Side-chain swaps in a minibinder against a hydrogenase maturation protease

The starting design is a 94-residue minibinder that sits against loops of a hydrogenase maturation protease from Chloroflexota, possibly one domain of that protein. All structures here are computed, and every gain, loss or tie is an estimate rather than a measurement.

Target sequence: MKTIVIGLGNPILGDDGVGWQIARQVQQRSEFPSDIDVDYLSVGGISLMERLIGYDRAILIDSFVTNKNPVGTLFCFSLDELPNRALGHIFSAHDTTLQNALKVGQELGAQLPKEITVVAVESQEVYDFSEQLTPAVAAAVPTAVQAIIDLLGG

Starting binder sequence: LPDEVELRFSLSRADFASDADARAEILKHVNRAHRDVAASGPERVLVSFSAELSDDGERVDVSIRASAADGAPVESVPSDDLFTFVVVLDARRR

Here is the predicted structure of the unmutated complex.
Amino acid sequence: MKTIVIGLGNPILGDDGVGWQIARQVQQRSEFPSDIDVDYLSVGGISLMERLIGYDRAILIDSFVTNKNPVGTLFCFSLDELPNRALGHIFSAHDTTLQNALKVGQELGAQLPKEITVVAVESQEVYDFSEQLTPAVAAAVPTAVQAIIDLLGG
Amino acid sequence: LPDEVELRFSLSRADFASDADARAEILKHVNRAHRDVAASGPERVLVSFSAELSDDGERVDVSIRASAADGAPVESVPSDDLFTFVVVLDARRR
């Protein structure tokens, strides 16, 4: 089984950078399997789909701004459970959604993961450029890191 | 009120305890440029900047541009190395 873990977002846009910070900390854990790839992207749609080619499983780490949950709330679910609309980097309103990109890639014969898990943190829009997370989002990082380690079988 | 701001300056890496502190200082200037253009009232502000290390690694040369924009947003991946590549962001959050 070939697995990739991808931190999504932008590390200079405040809470939008949480996916990168979680991915980096997961990669630094001693129990992190050496045969699992990690990457960091600020893009979705076709570009994200292309990065998944050749993998059997993917874990995507992102931020969501739903305004329906307390900031810092952790989500963990299959991509199949997400509505096909703009949430985080997976479903950009300005790009093809990841689900649509996967359909196109599959129709063109690309080997794409059968198992895609999304781990996300409820985040707040921030207008300033910053590498800092808000306190509530930062507090969720250790729990998100452990959830990903558990998904990978420790 | 300006509808465009352009700044160029250099920082000494030795003045900072870490590269993270140097990046934070650069982002203060980026934020000021963004806010100065935003105060003129445009719907969108296009912000781009670069931070390049000198050949000896002792200085960071910073270039910042912010301008009023009405086009589609553009987003790129920041560099790992003290922002050595241009990051172009639509300042309006999605």

The binder gathers around target F129, using L27, V30, N31 and H34 from its first helix and V47 and L89 from its strands. Binder N31 also hydrogen-bonds to that residue's backbone. On either side, binder R23 and R35 form salt bridges with target E131 and D128, while binder F49 and F83 cover target I12. Each candidate applies several swaps to the current lead, initially this design.

The first candidate combines R23A, N31V and R94Q, and ranks far worse. No reliable pose emerges. Alanine cannot keep the salt bridge to target E131, and valine lacks the amide that bonded to the backbone of target F129, so either loss could contribute.

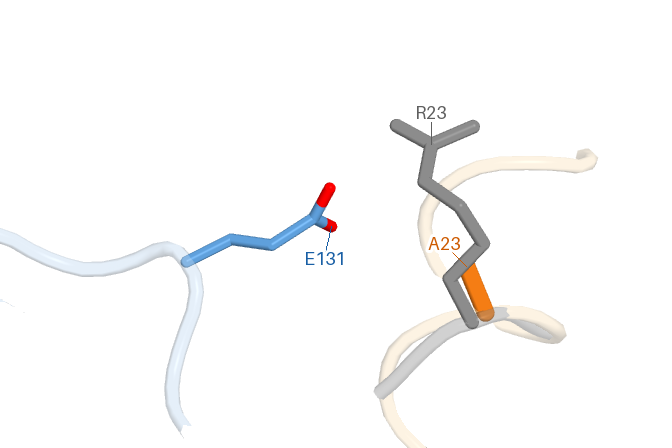
R23A near target E131, overlaid on the earlier pose, with the old side chain gray, the new one orange and target residues blue. Dashes in these pictures mark polar contacts in a single prediction; the text follows the consensus of the predictions, so the two can differ.

With R35I, F49L and R94V, predicted binding is greatly reduced. The salt bridge to target D128 disappears, and the smaller leucine loses hold of target I12. The binder shifts, and its N31 bonds to target D128 in place of the F129 backbone.

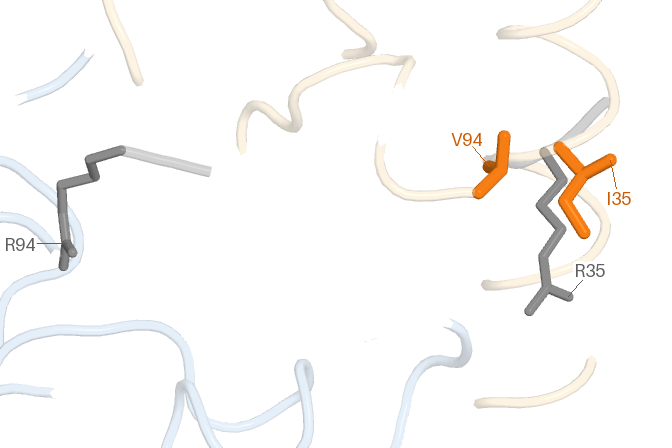
R94V and R35I, with the old binder overlaid on the new pose and no target residue close enough to draw.

Swapping in L27H, N31W and E75S ranks much worse, leaving the placement uncertain. A polar histidine replaces the helix leucine that lay against target F129 and S130, and tryptophan may be too bulky for the close backbone approach that asparagine made.

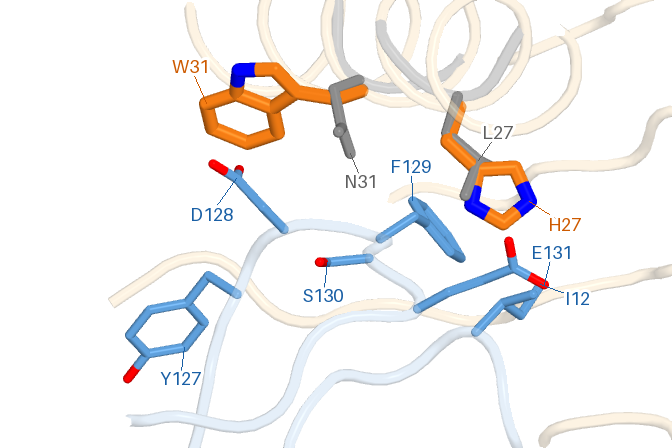
L27H and N31W overlaid on the earlier pose, near target I12 and Y127 through E131.

Predicted binding falls sharply with N31V, R35N, E75M and R93I. The candidate has no dependable pose. It gives up both the amide facing target F129 and the charge paired with target D128, and also replaces a loop arginine that rested on target Y127.

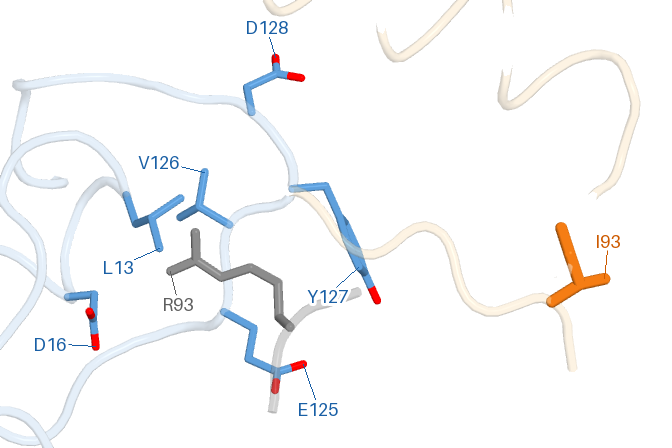
R93I overlaid on the earlier pose, near target L13, D16 and E125 through D128.

R23K, E75Q and L89N together rank far worse. Lysine preserves the salt bridge to target E131, but the polar asparagine on the strand loses leucine's contact with target F129, the likelier cause. The pose moves, and binder F83 leaves target I12.

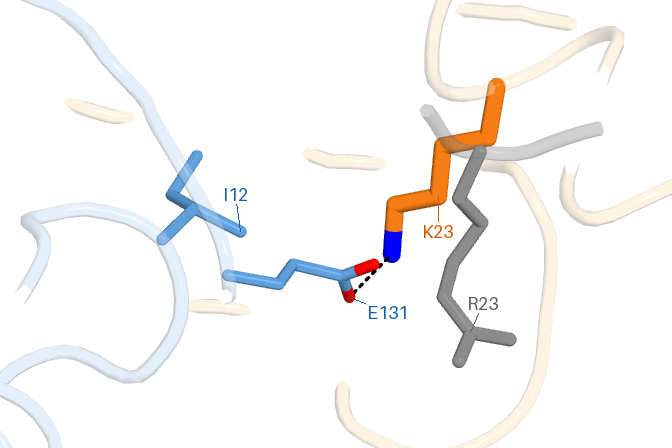
R23K with target I12 and E131.

For A20V, V30M and F49H, predicted binding is again greatly reduced. No convincing pose is found. The longer methionine may crowd target F129, and histidine offers target I12 a more polar partner than phenylalanine did.

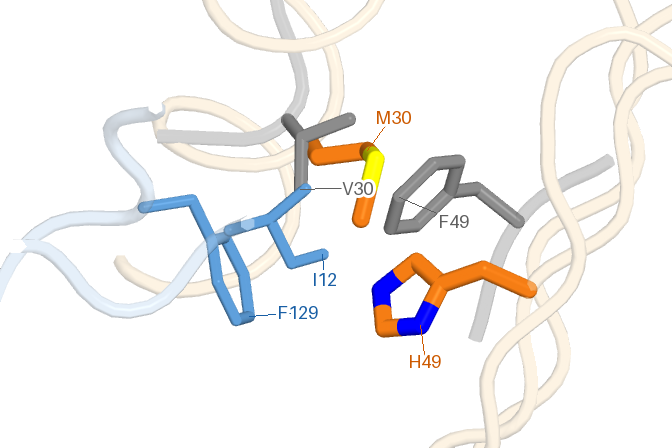
F49H and V30M with target I12 and F129.

V77T, F83W and T84S leave predicted binding essentially unchanged. Tryptophan keeps the loop's contact with target I12 and reaches target E131, suggesting room for a larger ring. The other two positions make no lasting target contact before or after. These swaps are not kept.

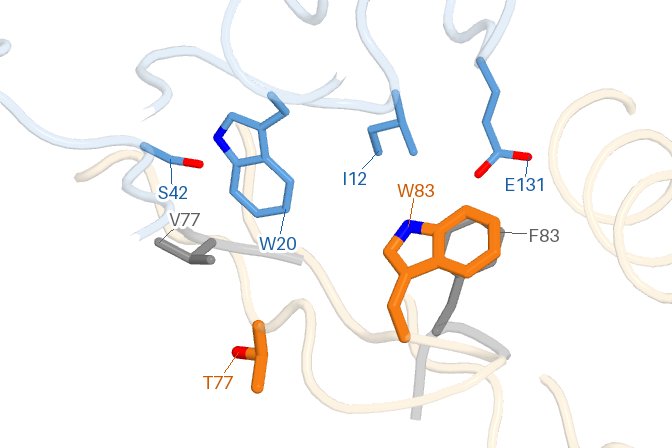
F83W and V77T with target I12, W20, S42 and E131.

The candidate with N31L, V47I, P73L and L89I ranks far worse and cannot be placed with confidence. Three swaps reshape the surface around target F129. All are hydrophobic, but leucine cannot supply the side-chain hydrogen bond of binder N31.

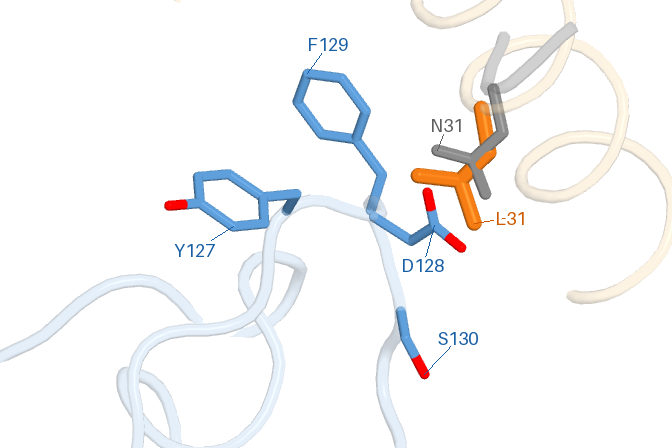
N31L overlaid on the earlier pose, near target Y127 through S130.

A20K, F49I, P73Y and E75K rank about level with the current lead. The pose shifts: isoleucine only grazes target I12, binder F83 leaves it, and binder F85 meets target P11. That new contact may offset the losses, so a ring at binder position 49 seems dispensable in some settings. The starting design remains the current lead.

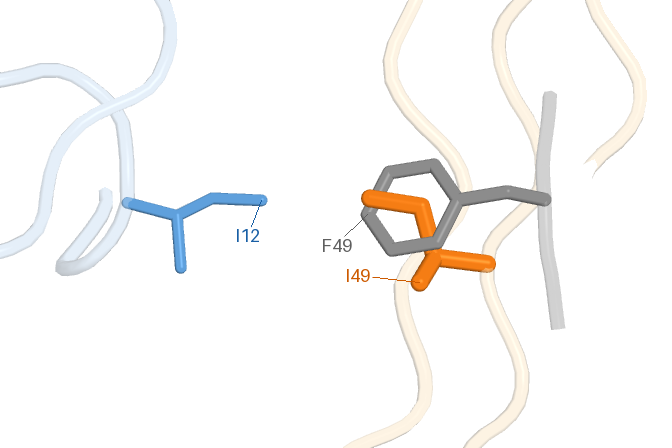
F49I with target I12.

With F83Y, D90P and R94P, predicted binding is improved. Tyrosine keeps the ring against target I12 and adds a hydrogen bond to target E131, as its hydroxyl allows. Both prolines settle on target Y127, offering nonpolar rings where the charged residues had no steady contact. The gain cannot be assigned to one swap, and all three pass into the current lead.

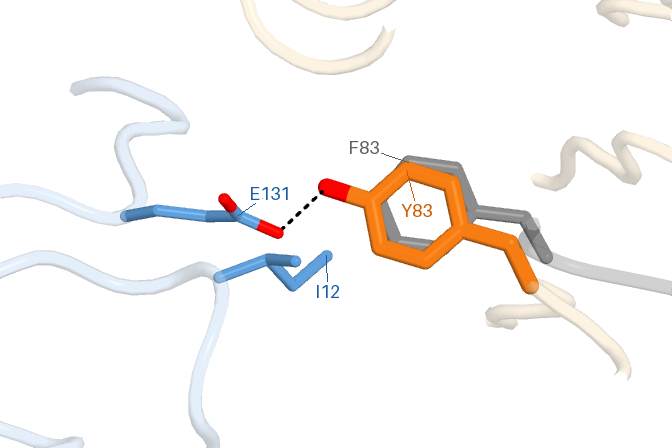
F83Y with target I12 and E131.

V47I, F49W, E75T and R92Q rank much worse. Isoleucine still contacts target F129, and tryptophan spans target I12 and F129. However, binder Y83 loses both its contact with target I12 and its bond to target E131, perhaps displaced by the larger ring.

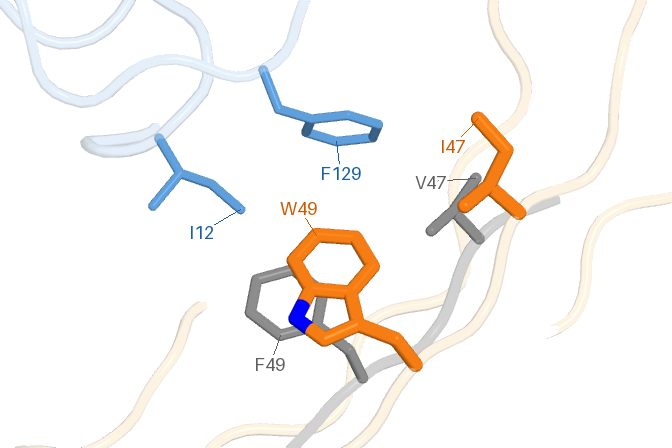
F49W and V47I with target I12 and F129.

Predicted binding is reduced by F49W, E75D, L89F and R92Y. Tryptophan again coincides with the loss of both interactions of binder Y83, supporting the idea of crowding. Phenylalanine also keeps none of the contacts that binder L89 made with target L13, D128 and F129.

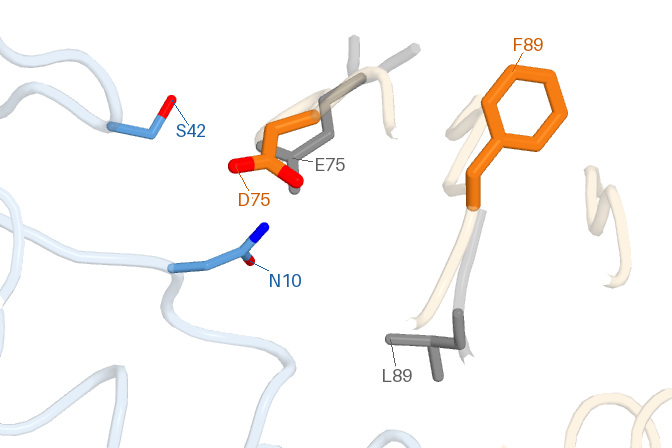
L89F and E75D near target N10 and S42, with the old binder overlaid on the new pose.

The candidate carrying H34F, P73R, A91V and R92E ranks better. Histidine only brushed target F129, whereas phenylalanine packs against it, plausibly completing its hydrophobic surround. Binder E92 and L89 now lie against target Y127, although some contacts with target L13, W20 and H94 lapse. No swap is tested alone, and all four join the current lead.

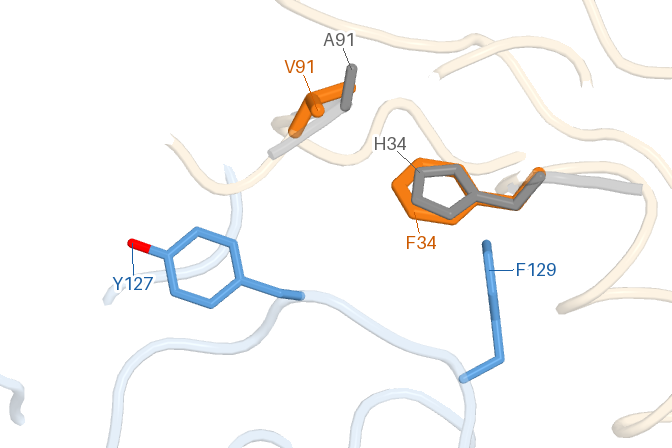
H34F and A91V with target Y127 and F129.

L27E, F34Y and F49Q greatly reduce predicted binding, and no trustworthy pose remains. They bring a charge, a hydroxyl and an amide to positions that covered target F129 and I12. Burying these polar groups is probably costly, and the glutamate may also be repelled by target E131.

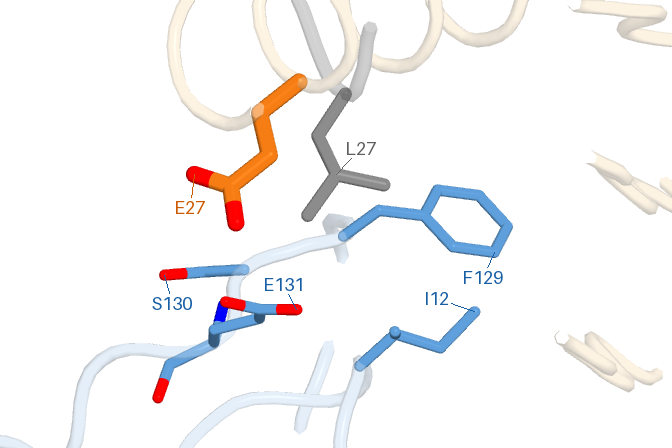
L27E overlaid on the earlier pose, near target I12, F129, S130 and E131.

Predicted binding is about unchanged with E6T, V74S, P78E and F85G. Serine gains a hydrogen bond to target N10, but glycine gives up the ring that covered target P11 and I12. Glutamate trades proline's contact with target W20 for a place near the like-charged target E131. The contacts do not readily explain the tie, and the current lead stands.

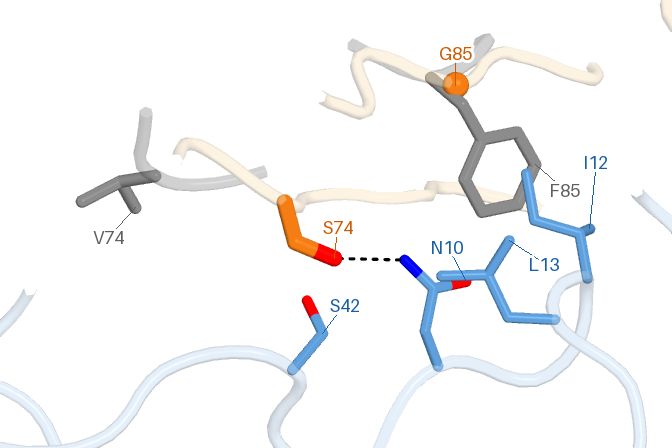
V74S and F85G near target N10, I12, L13 and S42, with the old binder overlaid on the new pose.

F34I, P78I and V91M rank far worse. The helix isoleucine still meets target F129, and the loop isoleucine adds target N10 and P11 to the contact with W20. Yet the pose shifts, and binder Y83 loses target I12 and E131, which may outweigh the added packing.

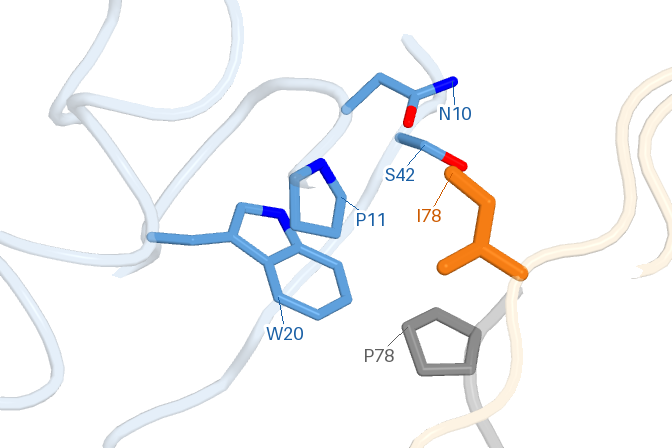
P78I with target N10, P11, W20 and S42.

The best design overall carries H34F, P73R, F83Y, D90P, A91V, R92E and R94P. It ranks better than the start, and its interface is predicted with confidence.

Final binder sequence: LPDEVELRFSLSRADFASDADARAEILKHVNRAFRDVAASGPERVLVSFSAELSDDGERVDVSIRASAADGARVESVPSDDLYTFVVVLPVERP

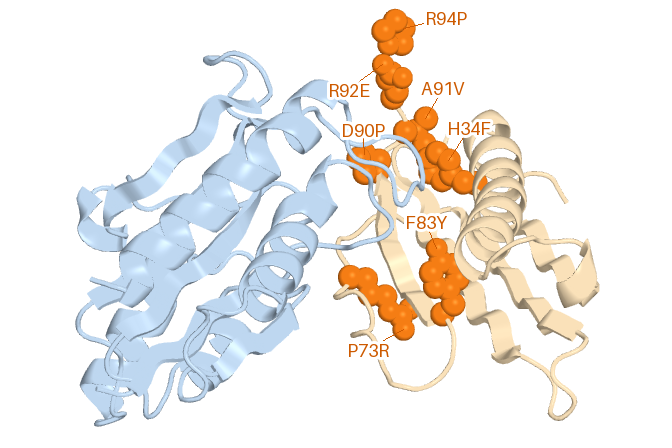
The final complex, with the target pale blue, the binder pale orange and side chains that differ from the start shown as orange spheres.

The predictions favor a fitted, nonpolar surround for target F129, built from binder L27, V30, F34, V47, V87 and L89, with N31 bonding to the target backbone. At its edges, they favor positive side chains at binder positions 23 and 35, facing target E131 and D128. Target I12 is best served here by binder F49 alongside Y83, whose hydroxyl reaches target E131, and target Y127 by packing from binder L89, P90 and E92. Binder P78 and F85 add contacts but appear more replaceable.

The predictions disfavor replacing binder N31, putting polar residues at binder positions 27, 49 or 89, and adding bulk, such as F49W, that may dislodge binder Y83. Because every candidate combines swaps, these preferences are inferred from recurring patterns.